# Side-chain replacements in a minibinder against a Bacteroidota acid protease

An aspartate, set in the loop motif characteristic of acid proteases, was the most distinctive residue of the site studied here. The target was an acid protease from Bacteroidota, possibly one domain of a larger protein, and the binder was a helical design of 63 residues. All structures were predicted, and every effect described rests on a computed assessment of the interface rather than on a measurement.

Target sequence: MKTKLKLLFLSGFNEQKSHIAVNGLINGEKATLIIDTGASNCVLDTAAEEKFNLDIDHSFKSEKAVGLGSDNIESNLARAKSFSLNEFHLKNFPFVLLDLSIINKSLTDNGYDPIDGVIGTDLLLAGNSKINYKKKTIRFKGSKKKLNKKFKHLYSALADK

Starting design: ETIEELYKEVKKEAKKKGSSFFYFLADIVYNIYKNYGGKMSKELEKKLKKLLKQILSLIKRKQ

Predicted starting complex, target first:
């Protein structure tokens, strides 16, 4: 599989900091996803579970955050039966859920579009992504079989049994 | 931990990892917190702390 997508350039509150994004289909519904090379995981807003009809992966083990305090924080994982970036098709694709409701309300109150989620390094690396800022494009390439095998049980605790 | 402490930690790690988006999210959360001027409900404060901790785990998460 290979594809090329048009990059969207989205403004935040600070107009000097632009974010790049793509449109994709999650279970057939359009999603606007930020590209972030510093994010370890692909992410969706918790409202996306209902909006995109996601399947919660109850076998997910949260990795503990290292840093301030001793508190353990759990994040839910959800899987899309279908995740498409044009011709680039992924099955049972994992997204970590974050509650972006407060952030999206702040964005819309300030005249900006809300954000559905993030494409992180798990997909950007496995999909051999290439960003072209001059052409305003991102390319993905990879074997459908190899990629779907990789993501089928990624982050699932059941893969350890 | 306080929201200010979590905010500073998220910004530090996001900058270290090159995550401009999580850096931006941390700034939004902190701006919301500041706009309440100490009148924030415990429920909302807990929600913002949870979000910052979750963001931090996504920056620091093992591959």
């Amino acid at each position: 599989m290979k594809t090329k997508l048009k990059l969207l350039f989205l403004s935040g509150f600070n107009e000097q900091k632009s974010h790049i994004a793509v449109n994709g289909l999650i279970n057939g519904e359009k999603a606007t996803l930020i590209i972030d090379t510093g994010a370890s995981n692909c992410v969706l807003d918790t409202a996306a579970e209902e909006k995109f009809n996601l399947d919660i992966d109850h076998s997910f083990k949260s990795e503990k955050a290292v840093g301030l305090g001793s508190d353990n924080i759990e994040s839910n994982l959800a899987r899309a039966k279908s995740f498409s970036l044009n011709e680039f098709h992924l099955k049972n694709f994992p997204f970590v859920l974050l509650d972006l409701s407060i952030i999206n309300k702040s964005l819309t109150d300030n005249g900006y579009d809300p954000i559905d989620g993030v494409i992180g390094t798990d997909l950007l690396l496995a999909g051999n992504s290439k960003i072209n800022y001059k052409k305003k494009t991102i390319r993905f390439k990879g074997s459908k079989k190899k990629l779907n095998k990789k993501f089928k049980h990624l982050y699932s605790a059941l893969a350890d049994k | 931990e306080t929201i200010e402490e979590l905010y500073k930690e998220v910004k530090k790690e996001a900058k270290k990892k090159g995550s401009s988006f999580f850096y931006f999210l941390a700034d939004i959360v902190y701006n919301i917190y500041k706009n309440y001027g100490g009148k924030m409900s415990k429920e909302l404060e807990k929600k913002l702390k949870k979000l910052l901790k979750q963001i931090l785990s996504l920056i620091k998460r093992k591959q």

In the starting model, the binder's second helix placed Phe21 against target Asp36 and nearby hydrophobic residues, Phe24 against target Phe13, His19 and Leu107, and Leu25 and Ile28 against target Ile103. Its third helix ran past target Leu98 toward the loop bearing Ser40.

## Round 1: Ser57Leu

With Ser57Leu, the binder was predicted to hold the target about as strongly as before. Ser57, in the third helix, only grazed target Glu63 and Ala65, and leucine grazed Ala65 alone, while binder Gln54 lost contact with target Ile73. The larger side chain apparently found little to cover, and the starting design remained the running best.

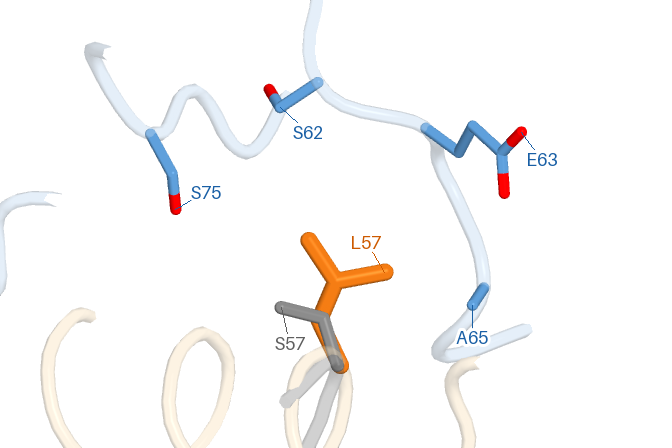
Ser57Leu near target Glu63 and Ala65, with the old side chain in gray, the new one in orange and target residues in blue. In every panel, a dashed line is a polar contact in that particular model; a bond that most other predictions lack is treated as absent in the text.

## Round 2: Gln63Asn

Gln63Asn seemed to leave predicted affinity where it was. At the binder's C-terminus, both amides hydrogen-bonded to the backbone of target Ser40. Asparagine also lay against target Ser40, Thr121 and Asp122 and hydrogen-bonded to Thr121. These additions brought no evident benefit, perhaps because chain ends are mobile, and the replacement was not kept.

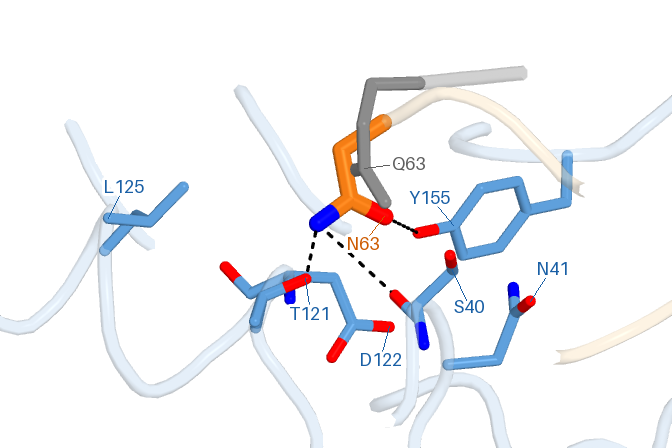
Gln63Asn with target Ser40, Thr121 and Asp122.

## Round 3: Leu25Met

The effect of Leu25Met on computed binding was favorable. Both side chains rested on target Ile103 from the second helix, but with methionine, binder Phe22 gained a backbone hydrogen bond to target Asp36 and binder Ile28 reached target Ser106. The flexible, unbranched side chain may have let the helix settle more closely. This variant became the running best.

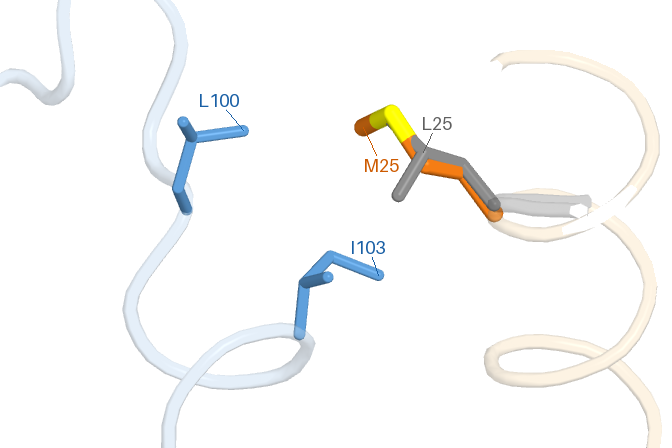
Leu25Met beside target Leu100 and Ile103.

## Round 4: Ser19Ala/Gln63Asn

The outcome of Ser19Ala/Gln63Asn was a predicted gain in binding. In the loop before the second helix, Ala19 stayed against target Gly38 but gave up serine's hydrogen bond to target Asp36. Asn63 lost glutamine's contacts with target Ser40 and Asp122. Elsewhere, binder Phe22 met target Val118, binder Gln54 hydrogen-bonded to target Ser75, and binder Arg61 formed a salt bridge with target Glu63.

Gln63Asn alone had been neutral, which pointed toward alanine as the cause, although that test preceded Met25. Both replacements were carried forward.

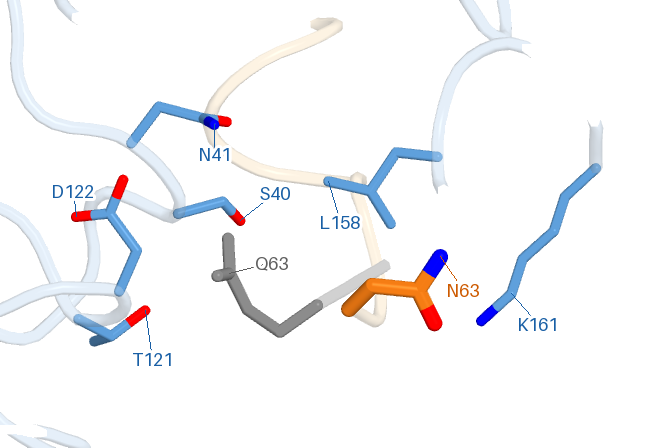
Gln63Asn with target Ser40, Asn41, Thr121 and Asp122.

## Round 5: Lys47Arg/Lys60Asn

When Lys47Arg/Lys60Asn was made in the third helix, predicted binding stayed put. Lys47 had no stable partner in the running best, whereas arginine formed a salt bridge with target Asp99, hydrogen-bonded to Ser101 and touched Ile102. Asn60 lost a marginal contact with target Val66. Binder Leu51 and Arg61 parted from target Leu98 and Glu63, respectively, possibly offsetting the gains. Neither replacement was retained.

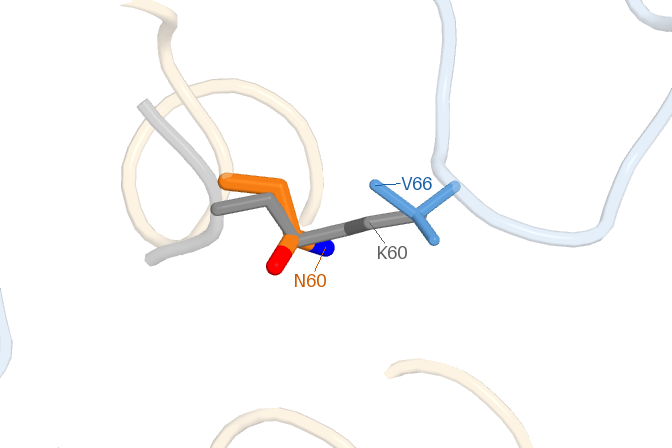
Lys60Asn near target Val66.

## Round 6: Ile55Trp/Leu58Ser

With Ile55Trp/Leu58Ser applied, expected binding was greatly reduced. In the third helix, Leu58 had covered target Asn41, Val96 and Leu98 while its backbone bonded to Ser40, and Ile55 had just reached target Leu98. The variant could not be placed reliably, so its contacts were unknown. Serine may have removed a hydrophobic anchor, or tryptophan may have crowded the interface. The pair was discarded.

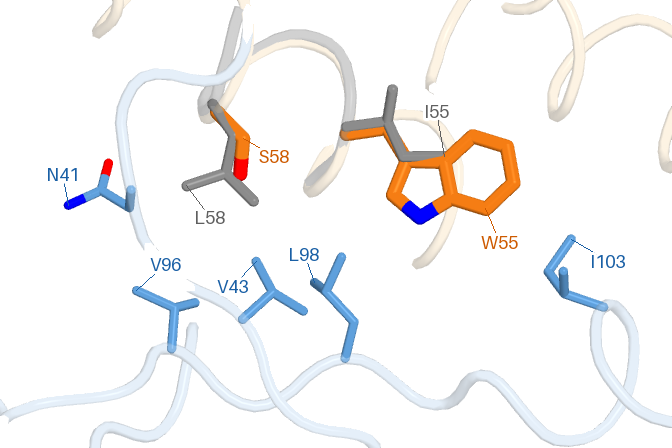
Ile55Trp/Leu58Ser laid onto the earlier design's pose, with target Asn41, Val96 and Leu98.

## Round 7: Asn31Lys

Carrying Asn31Lys, the binder was predicted to bind about as strongly as the running best. Neither residue at this second-helix position engaged the target steadily. Distant charges changed partners: target Asp71 paired with binder Lys53 but also neared the like-charged binder Glu1, and binder Arg61 lost its salt bridge. Asn31 was kept.

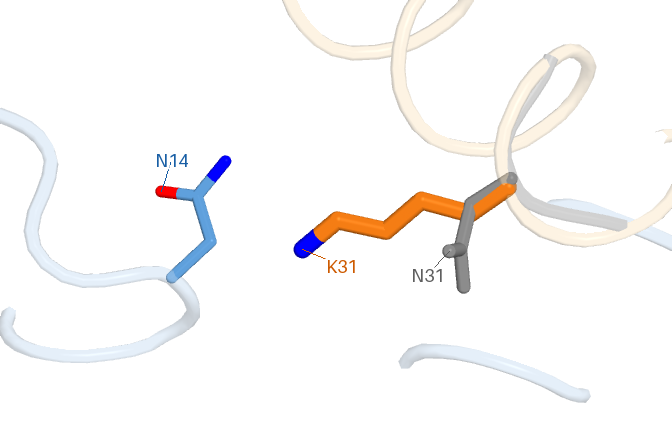
Asn31Lys with target Asn14.

## Round 8: Phe24Ile

Phe24Ile appeared to leave modelled affinity far lower. The phenyl ring had spanned target Phe13, His19 and Leu107, whereas isoleucine met only Phe13 and Glu15. Binder Phe22, Ile28 and Leu48 also lost contacts with target Val118, Ser106 and Ile102, respectively, although others formed. A shorter, branched side chain probably could not fill the ring's place, and Phe24 was retained.

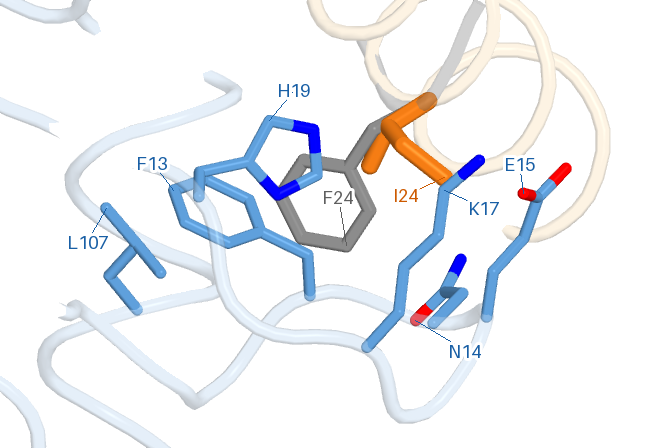
Phe24Ile among target Phe13, Glu15, His19 and Leu107.

## Round 9: Ser20Pro

The effect of Ser20Pro on predicted binding was neutral. Both residues lightly brushed target His19 and Asp36. Binder Gly18 gained a backbone hydrogen bond with target Gly38, while binder Ile32 left target Ile102. Proline is often tolerated at the start of a helix, as it seemed to be here, but it was not adopted.

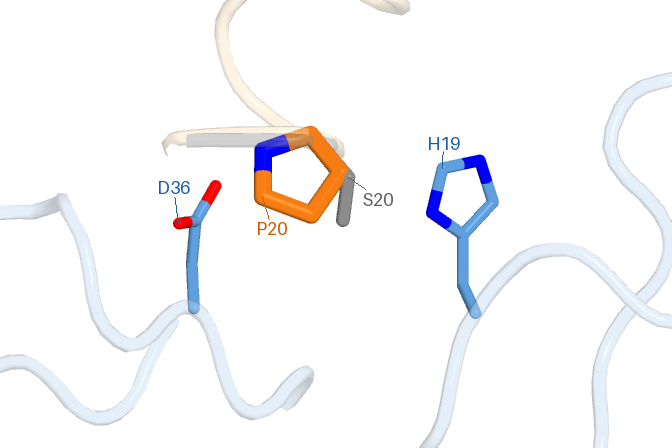
Ser20Pro beside target His19 and Asp36.

## Round 10: Glu1Met

Glu1Met produced no real change in computed binding. The N-terminal glutamate had leaned on target Leu68, and methionine found no lasting partner despite being hydrophobic. Contacts of binder Ile32, Leu51 and Arg61 with target Ile102, Leu98 and Glu63 also lapsed, suggesting that these were dispensable. The running best was unchanged.

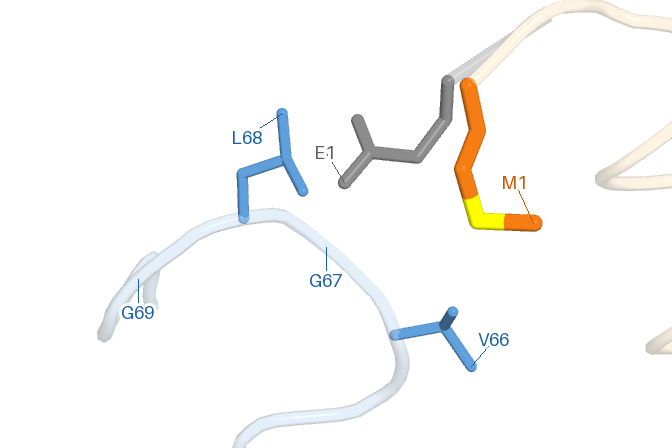
Glu1Met near target Val66, Gly67, Leu68 and Gly69.

## Round 11: Leu56Val

When Leu56Val was introduced, predicted binding held level. Leucine had reached target Leu68 from the third helix, and the shorter valine made no steady contact. As in the preceding round, giving up a contact with this target loop seemed to cost little. Leu56 stayed in place.

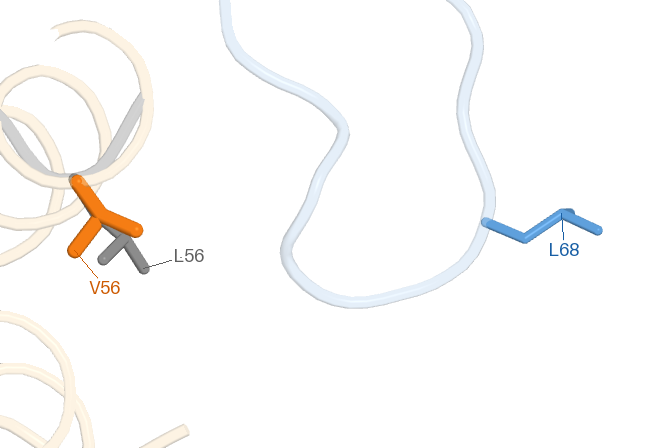
Leu56Val with target Leu68.

## Round 12: Met25Leu/Ile55Leu

With Met25Leu/Ile55Leu applied, modelled binding was sharply reduced. Locally little changed, since residue 25 still rested on target Ile103 and residue 55 still skimmed target Leu98. Binder Ile28 lost target Ser106 and binder Arg61 lost its salt bridge, while binder Val29 and Leu44 gained contacts with target Ile103 and Ile102.

Undoing the earlier methionine replacement plausibly contributed, but Ile55Leu was not tested alone, and the contacts did not explain the size of the loss. Both were rejected.

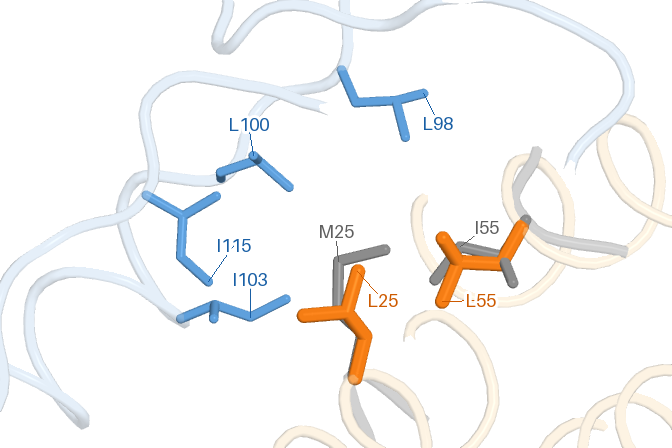
Met25Leu/Ile55Leu with target Leu98, Leu100, Ile103 and Ile115.

## Round 13: Ile28Gln/Asn63Asp

Altered by Ile28Gln/Asn63Asp, the binder was predicted to bind less strongly. Ile28 had lain across target Ile103 and Ser106, and glutamine kept only Ile103. Residue 63 had no stable contact in either form. Binder Phe22 shifted from target Asp36 and Val118 to Leu98, and binder Phe24 left target His19. A polar amide may have suited this largely hydrophobic surface poorly, though an effect of the added terminal charge could not be excluded. The pair was dropped.

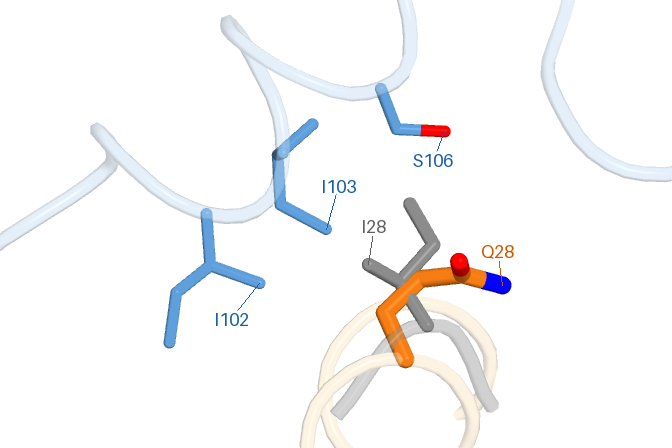
Ile28Gln beside target Ile102, Ile103 and Ser106.

## Round 14: Phe24Arg/Ile59Trp

Phe24Arg/Ile59Trp seemed to leave predicted affinity much lower. Arg24 kept target Phe13 but lost His19 and Leu107, and binder Phe22 and Ile28 again lost contacts. Ile59 had lightly touched target Gly38 and Ser40, and tryptophan grazed only Gly38. Placing a charge in the ring's largely nonpolar site was a likely cause, but the replacements were not separated. Neither was carried forward.

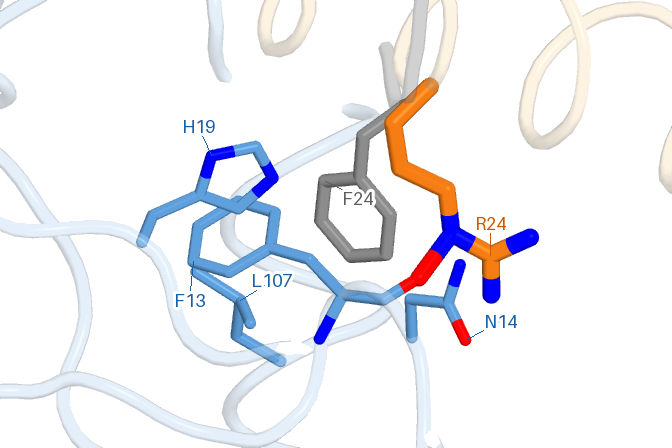
Phe24Arg among target Phe13, Asn14, His19 and Leu107.

## Round 15: Arg61Ser

The computed effect of Arg61Ser on binding was neutral. In the C-terminal loop, arginine had made a backbone hydrogen bond to target Ser40 and a salt bridge with Glu63, whereas serine only skirted target Ser40 and Asn41. Binder Lys47 gained contact with target Ile102. Salt bridges exposed to water often contribute little, which may have applied here. Arg61 was retained.

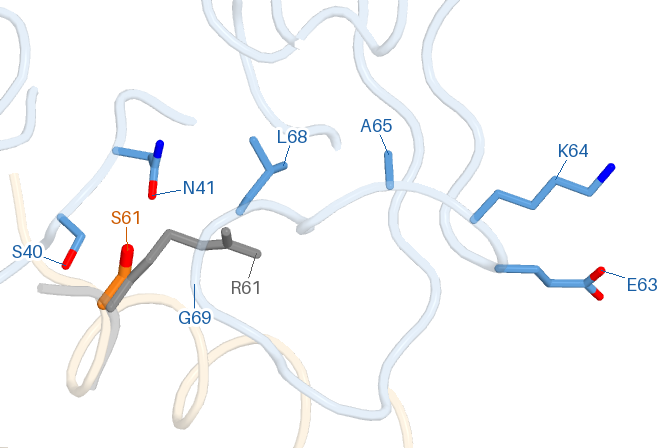
Arg61Ser near target Ser40, Asn41 and Glu63.

## Round 16: Phe24Trp/Val29Ile

The outcome of Phe24Trp/Val29Ile was a loss of predicted binding. Tryptophan kept target Phe13, His19 and Leu107 and added Asn14 and Ile103, while Ile29 lost valine's faint contact with target Ile103. Binder Phe22, Ile28 and Leu48 lost the same contacts as with Phe24Ile. The larger ring may have displaced the helix, although Val29Ile could have shared responsibility. The pair was not kept.

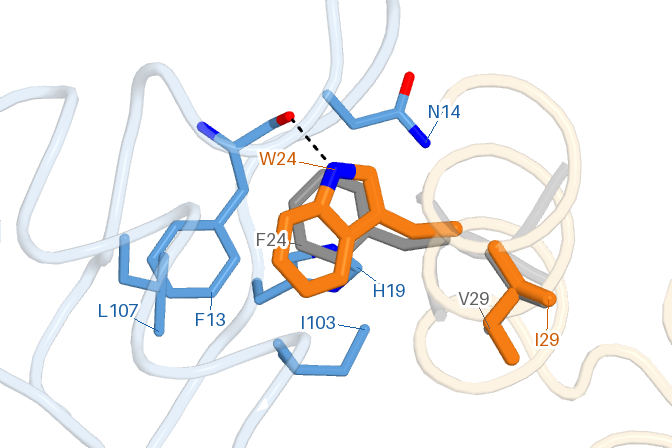
Phe24Trp/Val29Ile with target Phe13, Asn14, His19, Ile103 and Leu107.

## The design carrying Ser19Ala/Leu25Met/Gln63Asn

The best design overall came from round 4. Its interface was modelled with confidence, and its predicted binding was far better than that of the start.

Final design: ETIEELYKEVKKEAKKKGASFFYFMADIVYNIYKNYGGKMSKELEKKLKKLLKQILSLIKRKN

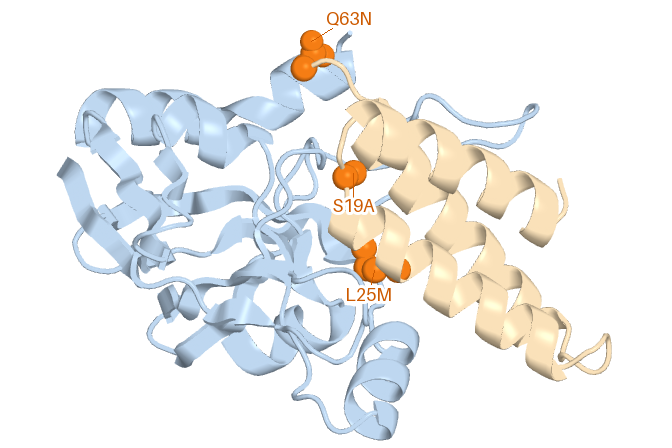
The final complex, with the target in pale blue, the binder in pale orange and the side chains of Ser19Ala/Leu25Met/Gln63Asn as orange spheres.

The predictions favored a closely fitted, hydrophobic second helix. Binder Phe21 and Phe22 lay around target Asp36 and Val118 and hydrogen-bonded to the aspartate through the backbone, while a small alanine sufficed at position 19. Position 24 did best with phenylalanine against target Phe13, His19 and Leu107, position 25 with methionine on target Ile103, and position 28 with isoleucine across target Ile103 and Ser106. In the third helix, the favored arrangement kept Ile55 and set Leu58 on target Val96 and Leu98, with its backbone bonded to Ser40.

The predictions disfavored isoleucine at binder position 24 and, on evidence from paired replacements only, arginine or tryptophan there, polar residues at 28 and 58, and changes at 55. Altering the termini or peripheral salt bridges alone made little predicted difference. Added contacts were no guarantee of improvement, and the seating of the second helix appeared to matter more.